# Fitting a nanobody to a Sphingomonas PEP-CTERM protein

A surface that mixes acids, bases and exposed aromatic rings poses an awkward problem: a side chain that pairs with one charge may land beside a like charge, and polar groups must be repaid for the water they lose. This was the character of a site formed by strands and loops of the PEP-CTERM sorting domain-containing protein from Sphingomonas sp. ID1715.

Target sequence: MVSGFVVYETEGVAQPNNTYFLSYYGLVKSGELNVDGYKVTWGAGTRLTTSDGEPAYGTKLIDRFIVDAFEGGDALNGLPFRDGFLNWQDNEGQSIRGGDLPITQAHIDSYRDGVRGAIDWGLSNDAANRVTFELTRVTLSPAVPEPATWALMISGFGLLGATARRRLSLPSRV

Starting nanobody: EVQLVESGGGVVQPGGSLRLSCVASRIDFSIATMAWYRQTPGNQRDWLATIIVDGNTNYADSVKGRFTVSRDNAKNTVYLQMNSLRPEDTALYYCRDEMNHYWGQGTLVTVSS

All structures and effects described here were predicted by models, and none was tested experimentally. Each step made substitutions in the working design, the best nanobody up to that point. Numbering is sequential along each chain, and residues belong to the nanobody unless labelled as the target's. CDR1, CDR2 and CDR3 are the nanobody's variable loops.

Step 1. N58G in CDR2 was paired with E98D in CDR3. N58 had hydrogen-bonded to the backbone of target P16 and N17, while E98 only grazed target R47 and R64. Predicted affinity fell, and the starting design was kept. G58 barely reached target N18 and D98 gained nothing, so the lost hydrogen bonds were the likeliest cost.

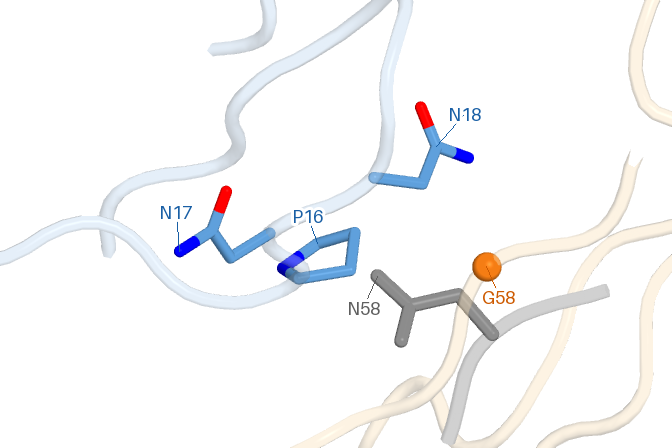
N58G beside target P16, N17 and N18, with the old side chain gray, the new one orange and target residues blue. Only one of the repeated predictions is pictured each time, with dashes for its possible hydrogen bonds; only those that persist from model to model count as bonds in the text.

Step 2. A32V changed a CDR1 residue with no steady contact, and N58D put an acid against the target's P16–N18 loop. Modelled binding was stronger, and this became the working design. V32 stayed free, while D58 hydrogen-bonded to target N18 and the N17 backbone. That fit may have helped, as may new backbone bonds from I31 to target Y57 and from E98 to target R64.

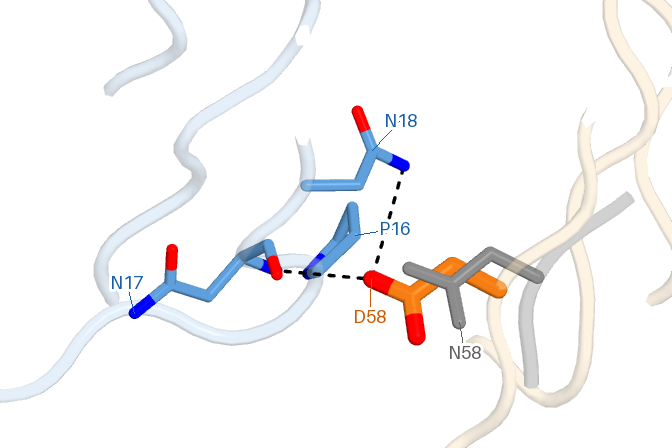
N58D beside target P16, N17 and N18.

Step 3. I31S, V53S, D58N and H101R came together. I31 had rested on target Y57, V53 on target P55, D58 on target N18, and H101, in CDR3, on target I66 and F85. The set reduced predicted binding and was dropped. R101 formed a salt bridge with target D120, but left target I66 and approached the like charge of target R130, plausibly a poor trade.

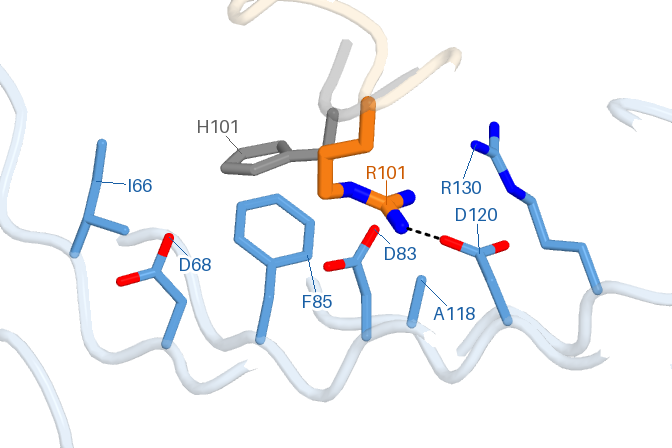
H101R among target I66, F85, D120 and R130.

Step 4. D58F, M99E and H101Y replaced the loop-binding aspartate, a CDR3 methionine lying against target Y57, I62 and R64, and the histidine on target I66 and F85. Predicted affinity fell sharply, and none was kept. F58 and Y101 found contacts, but E99 lost the methionine's packing and sat near target E54. Exchanging nonpolar contact for repulsion probably contributed.

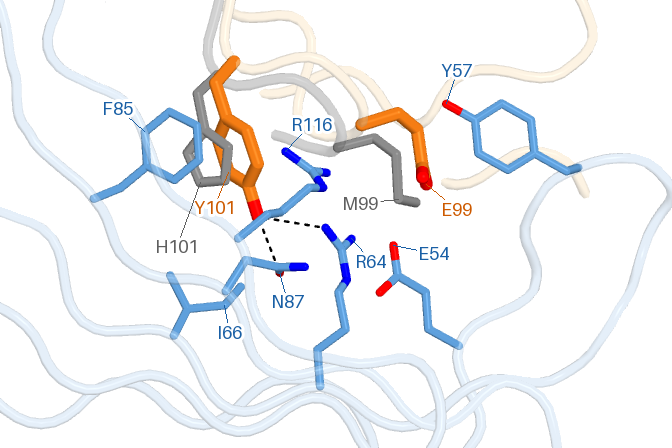
H101Y and M99E with target E54, Y57, R64, F85 and N87.

Step 5. F29A, at a CDR1 position without steady contact, joined I31S and V53S, which faced target Y57 and P55 respectively. Computed binding was stronger, and all three were carried forward. S31 preserved the isoleucine's contacts, V32 reached target Y57, and S53 added a possibly useful hydrogen bond to the target P55 backbone. The serines thus seemed unlikely culprits in step 3.

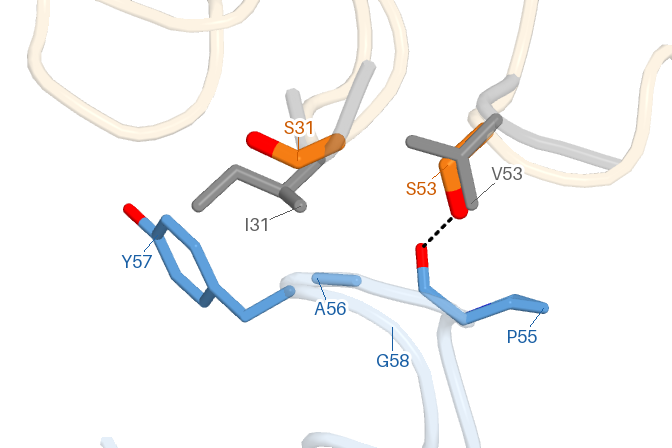
I31S and V53S beside target P55, A56 and Y57.

Step 6. S30D in CDR1 accompanied D54N and T57I in CDR2. Only D54 had engaged the target, at Y20 and P55. The set did essentially nothing to predicted binding and was not adopted. N54 lost the hydrogen bond to target Y20, suggesting that it was dispensable or offset by new contact between E98 and target F21.

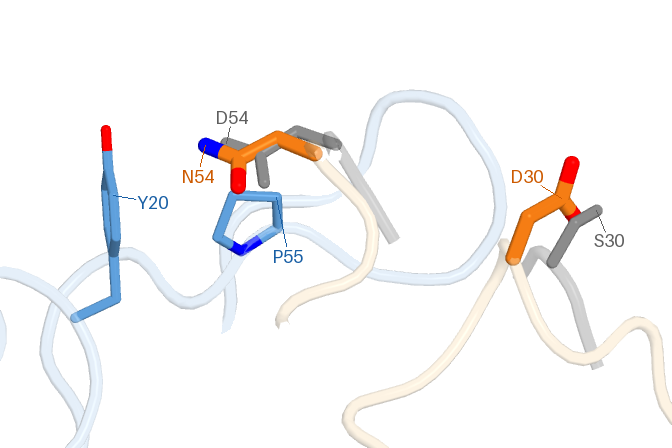
D54N and S30D with target Y20 and P55.

Step 7. I52T shortened a CDR2 side chain touching target Y20, F21 and P55, while D58F replaced the hydrogen-bond partner of target N17 and N18. Predicted affinity stayed about level, and the working design stood. T52 retained both aromatic neighbours, and F58 lay against target N18 and Y20. Ring packing may have compensated for the lost polar bonds.

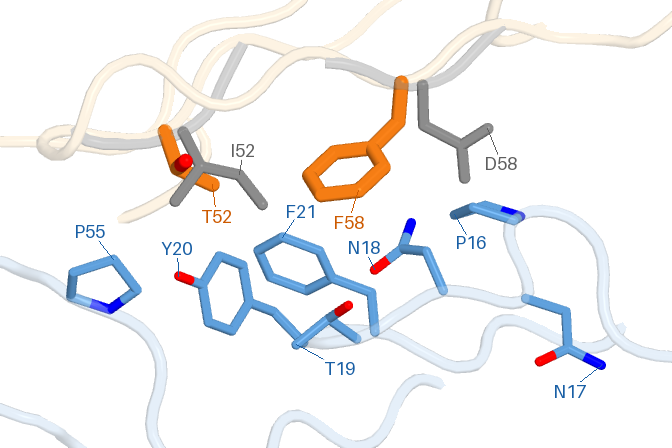
I52T and D58F with target N18, Y20, F21 and P55.

Step 8. I52R put a charge in the same nonpolar patch, and E98D shortened an acid now salt-bridged to target R47. Modelled binding was weaker, so both were discarded. R52 touched only target P55, and D98 lost the bridge. Either lost aromatic packing or the acid's shorter reach could explain the decline.

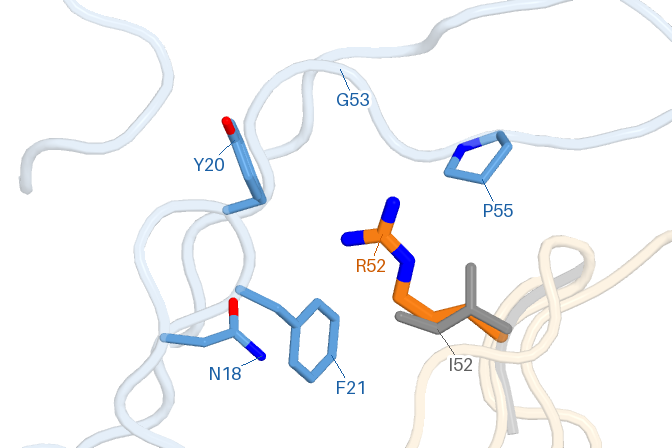
I52R near target Y20, F21 and P55.

Step 9. D58N and H101R were tried as a pair. D58 had bonded to target N17 and N18, and H101 to target N87 while covering target I66 and F85. The pair greatly reduced predicted binding and was rejected. N58 made no hydrogen bonds, and R101 paired with target D68 but neared target R47 and R64. Again, a salt bridge came with likely repulsion.

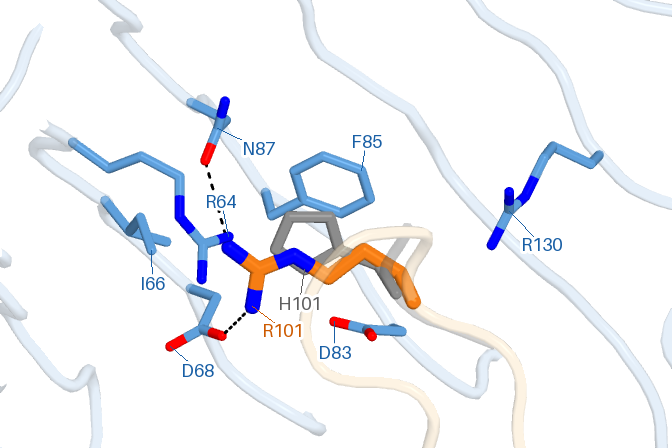
H101R among target R64, I66, D68, F85 and N87.

Step 10. V32P, T50S, D54Q and R96Y spanned all three loops. V32 had touched target Y57, T50 target F21, and D54 target Y20 and P55. R96 had bridged target D68 and D83, close to target R47. Predicted affinity rose, and all four entered the working design. P32 contacted target A56 and Y57, S50 hydrogen-bonded to target N18, Q54 disengaged, and Y96 made only glancing contact. Framework Y37 now packed against target R47, so relief of repulsion there may have outweighed the lost bridges, although no substitution was tested alone.

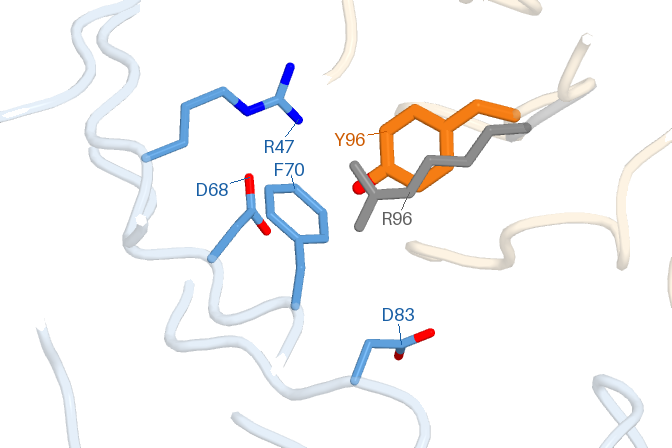
R96Y near target R47, D68, F70 and D83.

Step 11. S31M and P32V altered residues near target Y57, while H101D and Y102D altered residues resting on target I66, F85 and R130. Computed binding was far weaker, and the set was dropped. No reliable pose emerged, so contacts could not explain the loss.

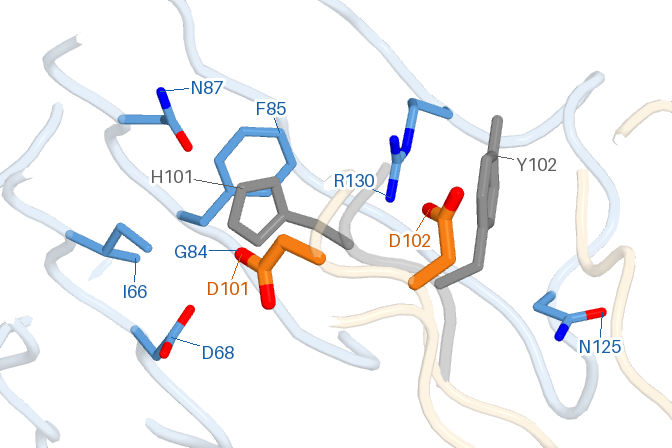
H101D and Y102D laid onto the earlier design's pose, near target I66, D68, F85 and R130.

Step 12. S31H, D58E, N100D and Y102N were combined. S31 had brushed target Y57, D58 had bonded to the target T19 backbone, N100 had bonded to target Y57, and Y102 had lain on target R130. The set reduced predicted binding and was not kept. E58 and N102 gained hydrogen bonds, but these apparently did not repay losses that included the bond to target Y57 and the ring's packing.

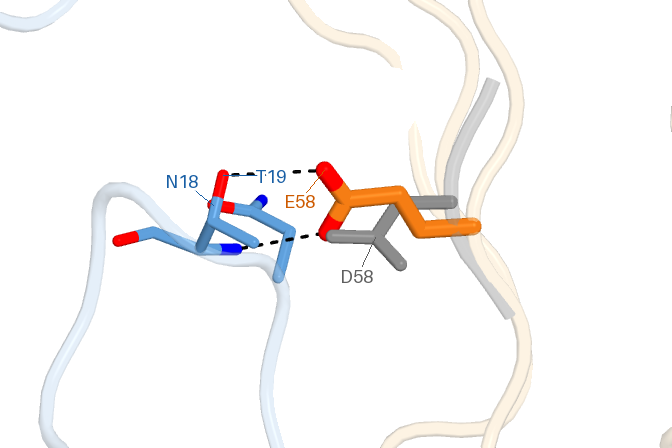
D58E beside target N18 and T19.

Step 13. D58T changed the partner of target N18 and T19, and Y96R restored arginine where tyrosine had skimmed target R47 and D68. Predicted affinity fell steeply, leaving the working design unchanged. T58 lost the bond to target T19. R96 bridged target D68 again, but Y37 lost its packing on target R47, consistent with a cost for positive charge there.

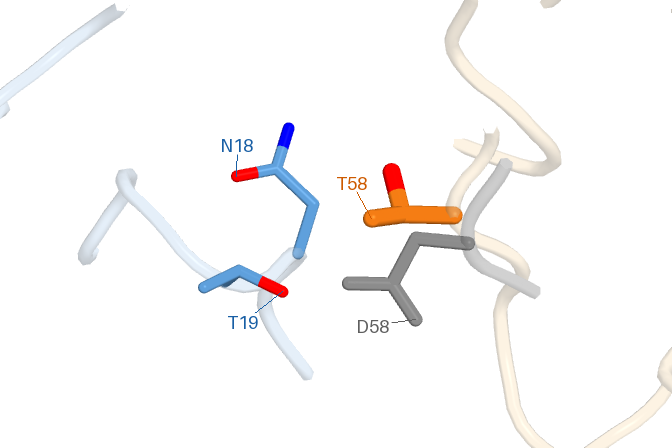
D58T beside target N18 and T19.

Step 14. P32A, I52V and E98D trimmed three side chains. P32 had touched target A56 and Y57, I52 target N18, Y20 and P55, and E98 target F21. Modelled binding was weaker, and none was retained. A32 lost steady contact, V52 left target N18, and D98 paired with target R64 but approached target E54. Reduced packing probably mattered, though a shift in pose blurred the cause.

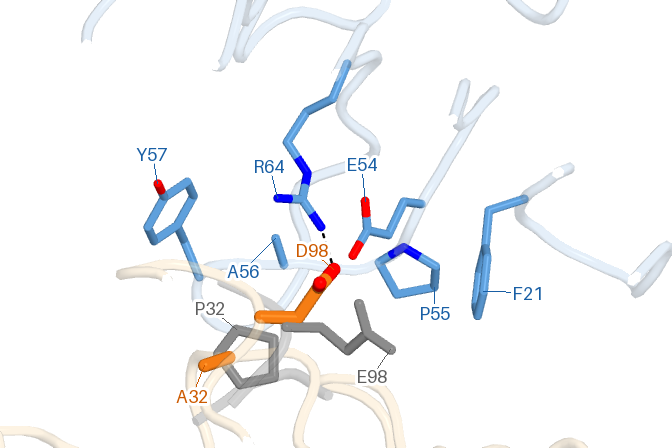
E98D and P32A with target F21, E54, A56, Y57 and R64.

Step 15. P32S, S50T and H101G changed the proline on target A56 and Y57, the serine bonded to target N18, and the histidine contacting target R64, I66, F85 and N87. They greatly reduced predicted binding and were discarded. The pose was too uncertain to interpret, though removing the histidine's well-connected ring was a plausible cause.

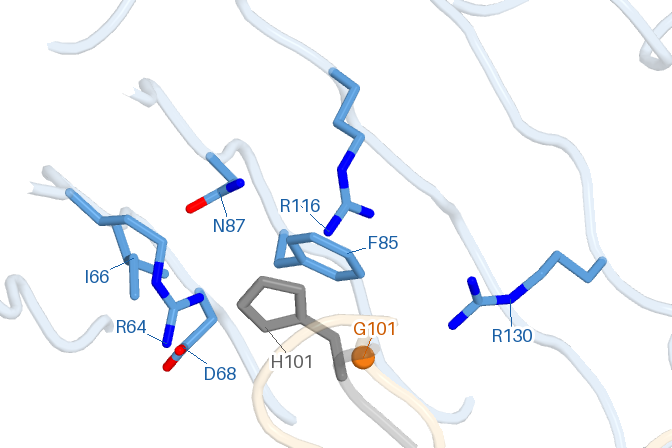
H101G with target R64, I66, F85 and N87.

Step 16. D58H, Y96S and N100E replaced residues that had, respectively, bonded to target T19, grazed target R47 and D68, and bonded to target Y57. Predicted affinity fell far below that of the working design, which was retained. H58 and E100 still hydrogen-bonded to the same partners, while S96 made no steady contact. These modest changes did not explain so large a loss.

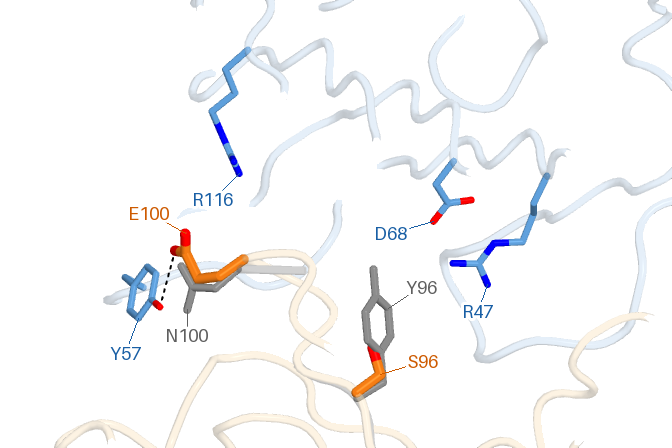
N100E and Y96S with target R47, Y57, D68 and R116.

The best design came from step 10 and carried F29A, I31S, A32P, T50S, V53S, D54Q, N58D and R96Y. It was predicted to bind far better than the start, with a confidently modelled interface.

Final nanobody: EVQLVESGGGVVQPGGSLRLSCVASRIDASSPTMAWYRQTPGNQRDWLASIISQGNTDYADSVKGRFTVSRDNAKNTVYLQMNSLRPEDTALYYCYDEMNHYWGQGTLVTVSS

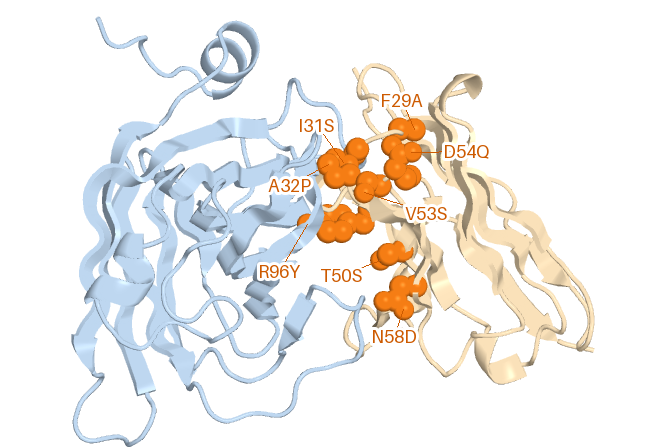
The final complex, with the target pale blue, the nanobody pale orange and side chains that differ from the start as orange spheres.

The predictions favored a CDR3 that combined packing with hydrogen bonds: methionine at 99 against target Y57 and I62, asparagine at 100 bonded to target Y57, histidine at 101 on target I66 and F85, and tyrosine at 102 on target R130. Glutamate was preferred to aspartate at 98, and tyrosine to arginine or serine at 96. Framework Y37, R45, W47 and W103 supplied further contact around target N17, R47 and F70.

In the other loops, the models favored proline at 32 against target A56 and Y57, serine at 50 beside target N18, and isoleucine at 52 on target Y20 and P55. Aspartate suited position 58, bonding to the target's N17–T19 loop, although phenylalanine was tolerated in one combination. Because substitutions always came in groups, these preferences remained inferences. On that evidence, the choices to avoid were arginine at 52, an acid at 99, replacement of H101, and salt bridges that also brought like charges together.